# Mutating an antibody Fv against a Clostridium DUF2922 domain-containing protein

Target sequence: MIEKSLVMSFANELDKKFTVTVKDIKENVEESTINSIMEYIIENDVFMTSGGSLVSKVSANIISKEVTNFEVK

Starting Fv: VH: QVQLQQSGPEDVKPGASVKISCKASGYSVDSIYAAWNWVKQSPGKGLEWLAHILAFGVSGYNPSLKSRATLTVDKSSSTVYLELRSLTSEDSSVYYCARLEILPDNPTIYYWGQGTTVTVSS VL: DIVMTQTPSSLPVSLGDQASISCRSSQSLLHSNGKNYLEWYLQKPGQSPKLLIYKVSNRYSGVPDRFSGSGSGTDFTLKISRVEAEDLGIYYCFQNGWRLSTFGAGTKLELK

The two are predicted to dock like this:
């Protein structure tokens, strides 16, 4: 079973990193779409951190995790 | 074109709870593309924003709800639920959902559901 | 809370008239990025609201160019250059803030 997560990193007003993880991504996500979502988060001030609002994009990654389950009986 | 289909009308008594659904159809969307809004309209009155939720679960609520509301998202079915608790006659209204698509080439796209009538009567 | 004050509450017109609707916010809607998140909606009888204008002056897809929005900060205006029968209904301004979003009370555009 493949589980995908989108990890988006931002800088706040104090230049400290703030990370948002979106689990269970089912579709391919294009770079332009990721940029638009990150811009939406910044423009709409969605998160308030201890270092203020998010002001810039730092990075984005998709992490794929393969889970193989075994019966233990 | 995307369509939002809301659950049917609710007739309930004061103190009850309701859970209204809003499903997007005709559209295959990664769950991270959407912001959902709920809007109330009392009979013969204007629009009141109630709440919104991003597809990844971050939500905000109008204080007028007095913590009586909960939004949840089912990403697999592209469905948002609004649960309203401790209903009074003042909650008798039409409830609309609206979905914003966060798209690179179109900065604002809003789709509206048909509305769900909730009637609270003793 | 941000209060959105719309005037007038009712605007009787003849077809072909110009119409102007005002929306004033109790606080500036200007964000740090230099944009105002102010929207205009039209609700026709028996229908869901429909977006006309976003970010003050941008017409949504399919909205005729007879609709125009303007303003900044606390004062915003929607203008209709030539009213048509399909334009009748109730107009709402809306401030789109993540923490709290607010509609104006509405302006009914109706025939004289």

The site on this DUF2922 protein centered on a helix bearing S36, I37, Y40 and E43, flanked by hydrophobic strand residues V20 and V22 and loop residues V46 and F47. The antibody's heavy chain (HC) supplied the initial packing, while Y37 of its light chain (LC) hydrogen-bonded to target E43.

Binder residues below carry HC or LC, unprefixed residues belong to the target, and numbering is sequential along each chain. Each trial was compared with the baseline, the best design up to that point. However plausible, all structures and binding effects here were computed, not measured.

## Trial 1: HC S28R + L54K + F56I, LC K35I

In CDR-H2, HC L54 lay against Y40 and V46, and HC F56 against V22 and I41. HC S28 and LC K35 had no stable contacts. Predicted binding was reduced. No reliable pose emerged, but placing a charge and a smaller side chain on this hydrophobic surface probably spoiled the fit.

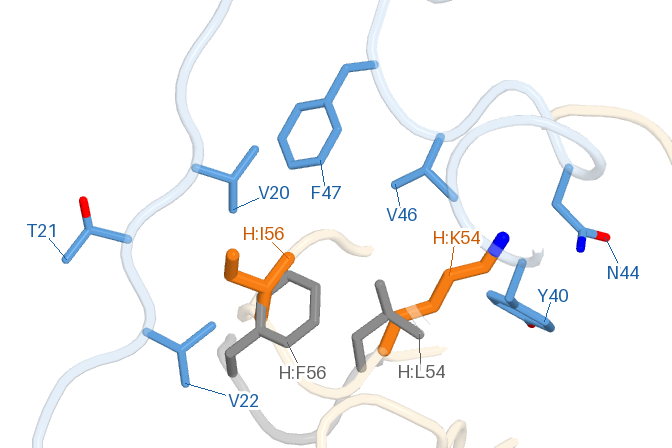
HC F56I + L54K overlaid on the earlier pose near target V22, Y40 and V46, with old side chains gray, new ones orange and target residues blue. Here and below, any dashes link polar atoms that lie close in one sampled model; the discussion ignores those that don't recur across predictions.

## Trial 2: HC L54G + F56D + L103I, LC W98V

The same CDR-H2 pair changed alongside HC L103 and LC W98, which grazed S36 and N44, respectively. The calculation disfavored the set and left its pose uncertain. Glycine offers no side chain and aspartate is costly to bury, again suggesting lost hydrophobic packing.

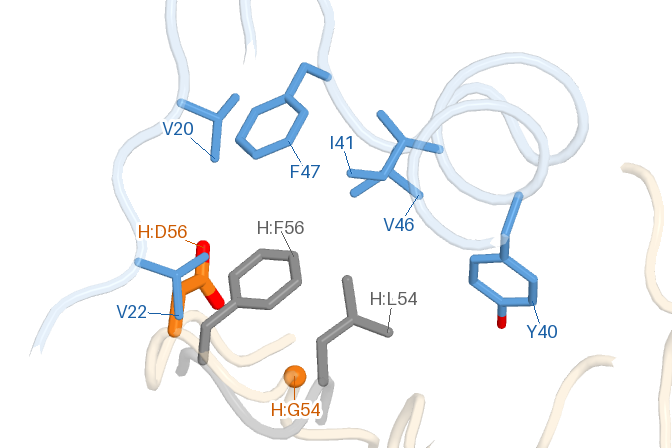
HC F56D + L54G overlaid on the earlier pose near target V22, Y40, I41 and V46.

## Trial 3: HC P107Y

HC P107, in CDR-H3, made no lasting contact. With tyrosine there, predicted binding improved, and the variant became the baseline. The new ring packed against Y40, HC H52 gained packing and a hydrogen bond to that same residue, and the HC L103 backbone bonded to S36. Tyrosine apparently helped enclose Y40.

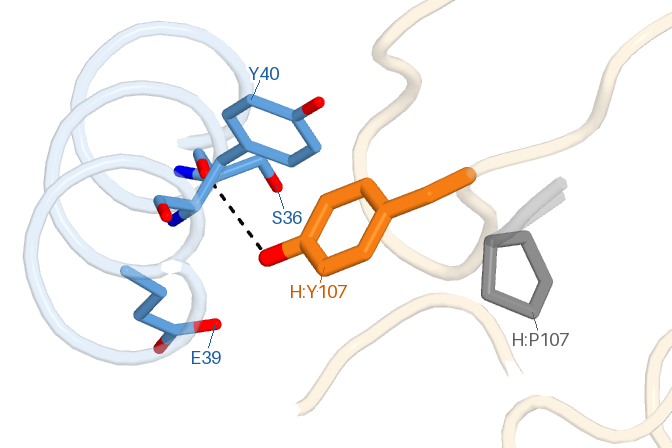
HC P107Y beside target S36, E39 and Y40.

## Trial 4: HC L103Y, LC N33S

HC L103 held its backbone hydrogen bond to S36, while LC N33 brushed E39. The modelled interaction became much stronger, and both mutations were kept. HC Y103 only skimmed S36, and LC S33 had no steady partner. Elsewhere, packing was gained on V20, V29 and V46 and lost on F47. The mutated residues' own contacts did not explain the gain.

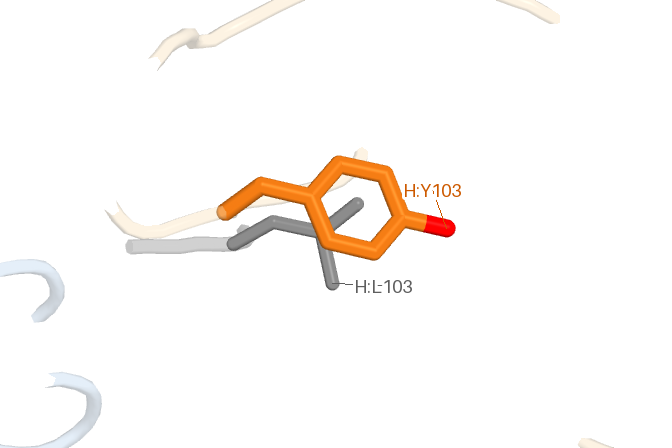
HC L103Y, with no target residue near enough to draw.

## Trial 5: HC A55G, LC W98G

HC A55 had no regular contact, whereas LC W98, in CDR-L3, shared a backbone-to-backbone hydrogen bond with E43. The two glycines were expected to hurt. That bond disappeared, as did backbone bonds from neighboring LC G97 to N44 and LC R99 to E43. In this background, glycine may have loosened the loop.

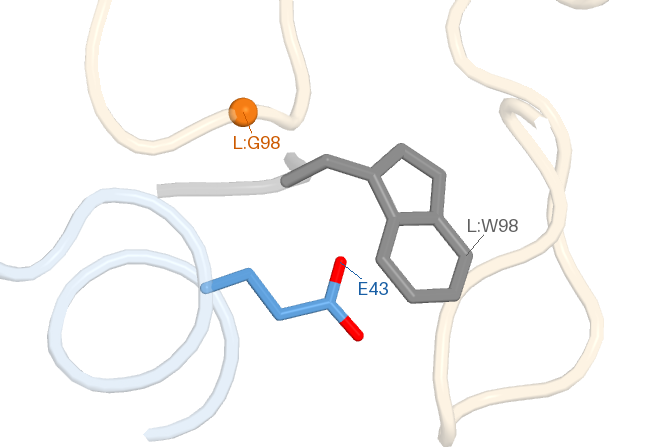
LC W98G beside target E43.

## Trial 6: HC Y103L + Y107R, LC W98F

HC Y107 packed against Y40 and hydrogen-bonded to its backbone and to E43. HC Y103 grazed S36, and LC W98 bonded to the E43 backbone. The modelled interaction weakened. HC R107 kept the packing and formed a salt bridge with E43, and HC L103 regained its S36 bond, but CDR-L3 lost backbone bonds to E43 and N44. The charge pair seemingly could not compensate.

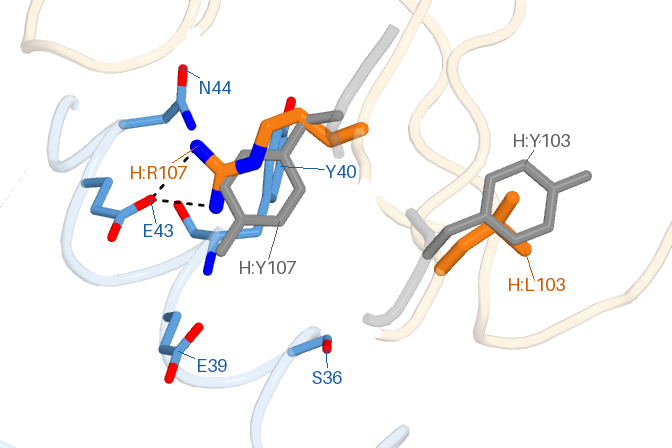
HC Y107R + Y103L near target S36, Y40 and E43.

## Trial 7: HC F56I + P104R, LC S33Y

HC F56 nestled among M8, V20, V22, I37 and I41. HC P104 lightly touched S32 and S36, and LC S33 lacked a stable partner. This combination was disfavored by the calculation. HC R104 formed a salt bridge with E30 and LC Y33 reached E39, I42 and K57, but HC I56 retained only V22. Losing the broad aromatic ring probably outweighed those additions.

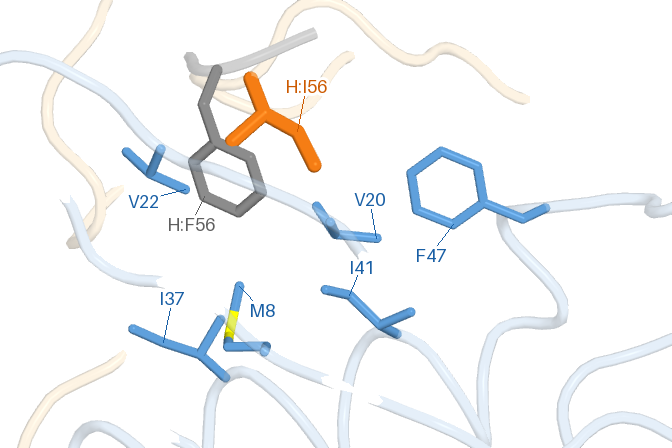
HC F56I among target M8, V20, V22, I37 and I41.

## Trial 8: HC A35V + Y103L, LC N96V

HC A35, in CDR-H1, rested against Y40, while HC Y103 and LC N96 made glancing contact with S36 and N44, respectively. Predicted binding improved, and all three mutations entered the baseline. HC V35 stayed on Y40, HC L103 recovered its S36 bond, and LC V96 remained marginal. HC L54 also gained packing on I41 and V46. The larger HC V35 may have fitted Y40 more snugly, although its effect was not isolated.

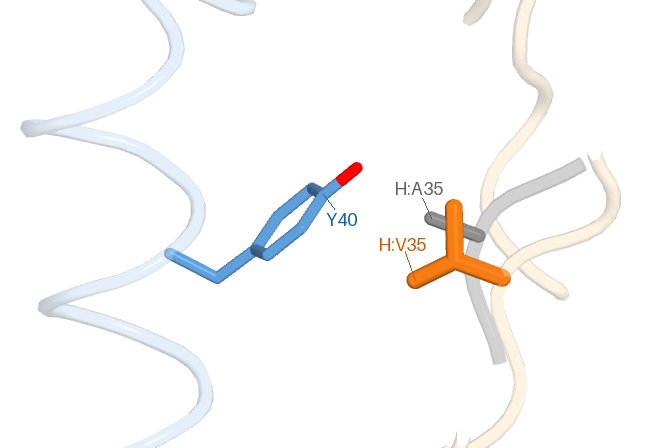
HC A35V beside target Y40.

## Trial 9: HC I32V + Y33N, LC W98G

In CDR-H1, HC I32 contacted I25, E27 and I37, while HC Y33 covered T33 and I37 and bonded to the N28 backbone. LC W98 now only brushed E43 and N44. Together, the mutations reduced predicted binding. HC V32 packed against I25, V29 and I37, HC N33 kept only I37, and LC G98 grazed N44. HC H52 and HC L54 both lost hold of Y40, a plausible cause.

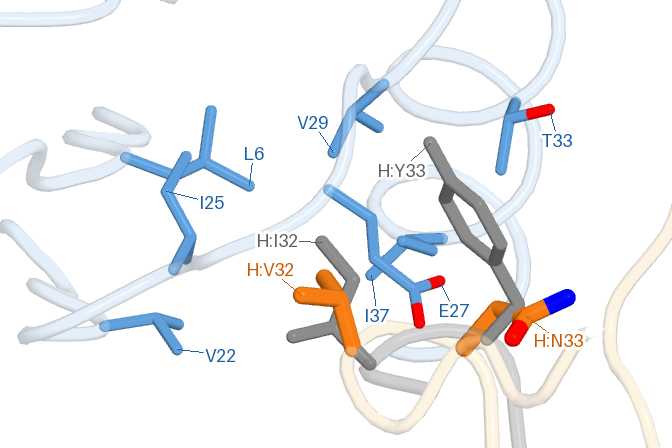
HC I32V + Y33N near target I25, E27, V29, T33 and I37.

## Trial 10: HC Y33N + V58L + L100V

HC Y33 engaged N28, T33 and I37, HC V58 lay on V46 and F47, and HC L100 supported Y40. The modelled interaction became much weaker. HC N33 retained only I37, HC L58 only F47, and HC V100 no steady contact. HC H52 also left Y40, suggesting that the pocket around this tyrosine had opened.

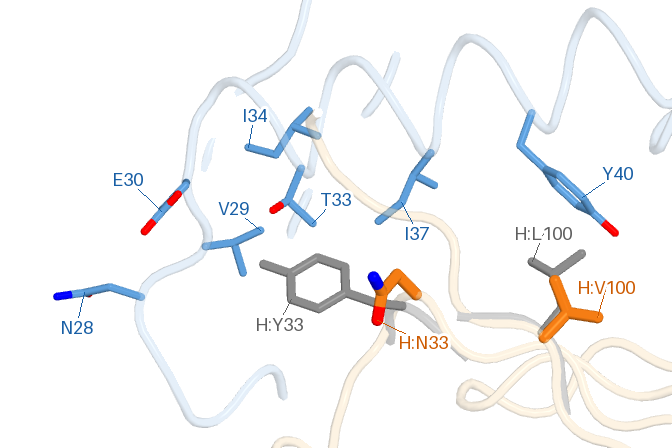
HC Y33N + L100V near target N28, T33, I37 and Y40.

## Trial 11: HC S31V + D105G + Y107I, LC Y37F

HC Y107 leaned on Y40 and hydrogen-bonded to E43 and N44. HC S31, HC D105 and LC Y37 skimmed E27, S36 and E43, respectively. The calculation strongly disfavored these mutations. The pose shifted, and although LC F37 packed against E43 and two LC lysines formed salt bridges to it, HC I107 and HC H52 were disengaged from Y40. Isoleucine probably lacked the reach and hydrogen bonding that tyrosine had provided.

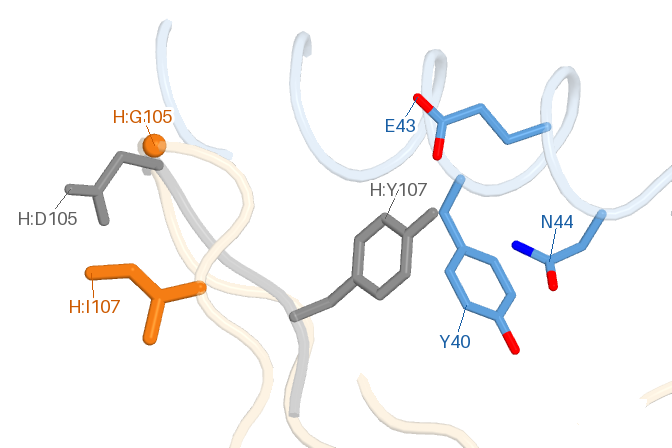
HC Y107I + D105G near target Y40, E43 and N44.

## Trial 12: HC L103G + Y107F, LC V96L

HC Y107 linked Y40, E43 and N44, the HC L103 backbone bonded to S36, and LC V96 grazed N44. The set was expected to hurt. HC G103 and LC L96 preserved their predecessors' contacts. HC F107 packed against E39 and Y40 but made neither of tyrosine's hydrogen bonds, suggesting that the hydroxyl mattered as well as the ring.

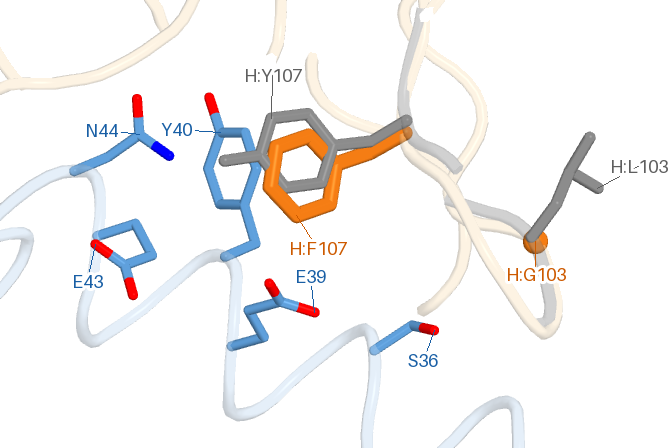
HC Y107F + L103G near target S36, E39, Y40, E43 and N44.

## Trial 13: HC I32V + Y33N + A55G, LC W98G

HC I32 touched I25, E27 and I37, and HC Y33 touched N28, T33 and I37. HC A55 had no stable partner, and LC W98 brushed E43 and N44. The calculation favored this combination, which became the baseline.

HC V32 packed against V22, I25, V29 and I37 and kept the backbone bond to E27, while HC N33 made only light contact. LC G98 bonded to the E43 backbone, LC S33 gained a hydrogen bond to E43, and LC R99 reached M48.

Only HC A55G separated this variant from trial 9. Since the glycine made no steady contact, it may have let CDR-H2 adjust to the altered CDR-H1. Any such benefit appeared to depend on context, because both glycines without the CDR-H1 mutations had been disfavored in trial 5.

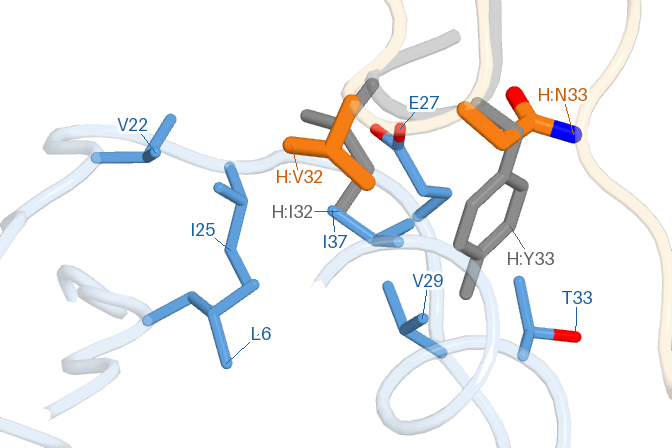
HC I32V + Y33N near target V22, I25, E27, V29 and I37.

## Trial 14: HC P104I

HC P104, in CDR-H3, sat against S32. This single mutation sharply reduced predicted binding. Isoleucine still touched S32, but HC H52 and HC L100 lost their packing on Y40, and HC D105 lost its backbone bond to S36. Proline restricts backbone rotation, so it probably held the loop in a shape that supported those contacts.

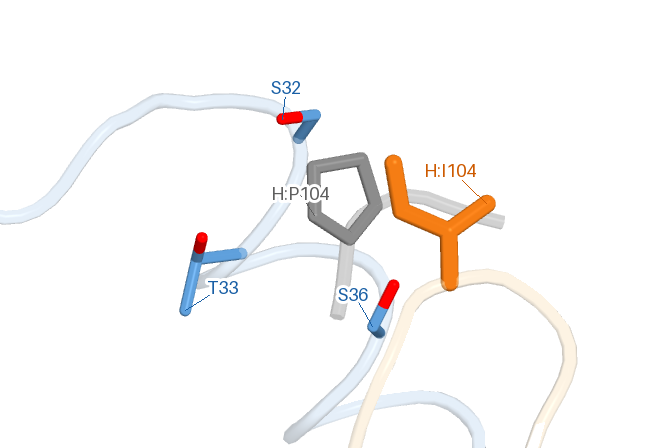
HC P104I beside target S32, T33 and S36.

## Trial 15: HC V32I + V35A, LC V96N

Three valines reverted to their starting residues. HC V32 had contacted V22, I25, E27, V29 and I37, HC V35 had met Y40, and LC V96 had skimmed N44. The modelled interaction weakened greatly. HC I32 missed V22 and I25, while the other two positions kept their partners. CDR-L3 lost a bond to N44 and packing on M48. Differences of one or two carbons may have altered the seating, though no single reversion could be blamed.

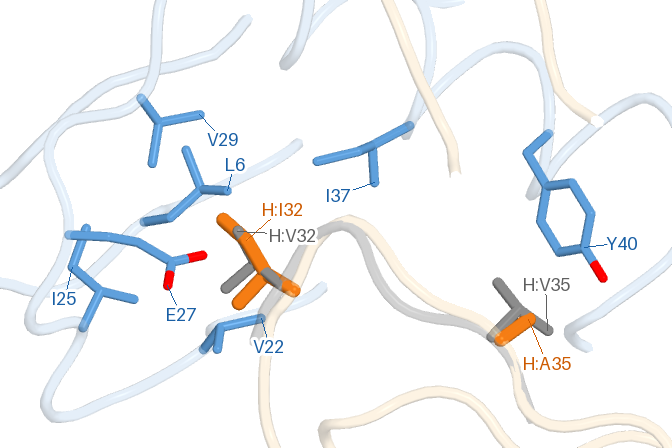
HC V32I + V35A near target V22, I25, V29, I37 and Y40.

## Trial 16: HC V58Y + L103I + D105G + N106D

HC V58 rested on V46 and F47. HC L103 and HC D105 made backbone bonds to S36, which HC N106 grazed. These mutations were expected to hurt considerably. HC Y58 kept the packing and added a bond to the V46 backbone, and both S36 bonds survived, though HC D106 had no lasting contact. Elsewhere, HC H52 lost Y40 and HC V32 lost I25, perhaps because the bulkier tyrosine or the altered CDR-H3 disturbed neighboring loops.

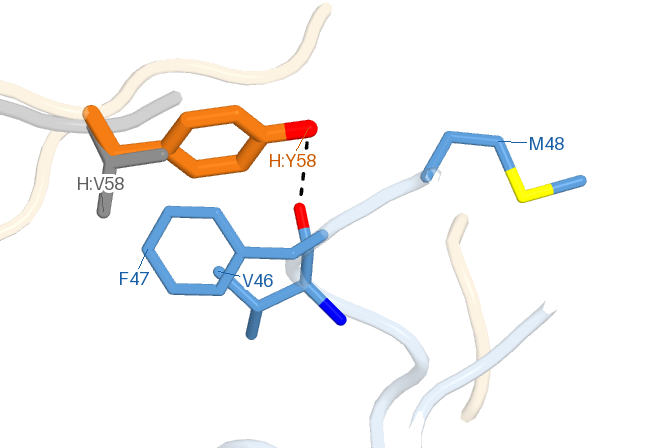
HC V58Y beside target V46, F47 and M48.

## Trial 17: HC S59Q + I102L, LC R99D

HC S59 brushed V46, and HC I102 spanned S36, I37 and Y40. LC R99 packed against D45 and M48, forming a salt bridge with D45. Predicted binding was greatly reduced. HC Q59 and LC D99 had no stable contacts, and HC L102 lost S36. Replacing a positive charge with a negative one near acidic D45 was a likely contributor, alongside poorer packing on the helix.

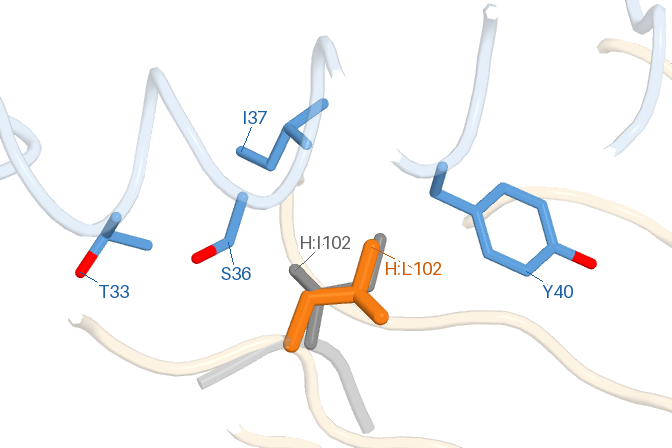
HC I102L beside target S36, I37 and Y40.

## The final design

The best design came from trial 13, with predicted binding greatly improved over the start. It carried HC I32V + Y33N + A35V + A55G + P107Y and LC N33S + N96V + W98G.

Final Fv: VH: QVQLQQSGPEDVKPGASVKISCKASGYSVDSVNAVWNWVKQSPGKGLEWLAHILGFGVSGYNPSLKSRATLTVDKSSSTVYLELRSLTSEDSSVYYCARLEILPDNYTIYYWGQGTTVTVSS VL: DIVMTQTPSSLPVSLGDQASISCRSSQSLLHSSGKNYLEWYLQKPGQSPKLLIYKVSNRYSGVPDRFSGSGSGTDFTLKISRVEAEDLGIYYCFQVGGRLSTFGAGTKLELK

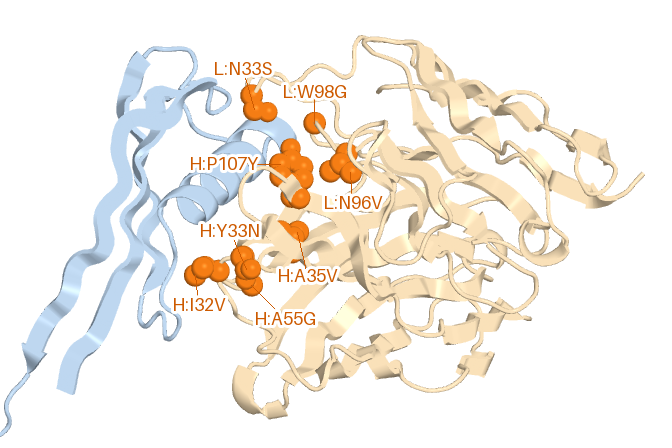
The final complex, with the target pale blue, the binder pale orange and side chains differing from the start as orange spheres.

## What this target wants from a binder

The predictions favored enclosing target Y40 with aliphatic HC V35, HC L100 and HC I102, a hydrogen-bonding HC H52, and HC Y107, which also bonded to E43 and N44. On the flanking hydrophobic surface, they favored aromatic HC F56 over V20 and V22, aliphatic HC L54 and HC V58 around V46 and F47, and compact HC V32, in combination with HC G55, among V22, I25, V29 and I37.

Polar contacts completed the modelled interface. The CDR-H3 backbone, apparently shaped by HC P104, bonded to S36, and the CDR-L3 backbone bonded to E43 and N44. Positive LC K35 and LC R99 met acidic E39 and D45, respectively.

The calculation disfavored variants that shrank or charged HC L54 and HC F56, enlarged HC V58, replaced HC P104 or HC Y107, or made LC R99 acidic, although most of these mutations were tested in groups. Added salt bridges did not rescue predicted binding when the central packing was lost.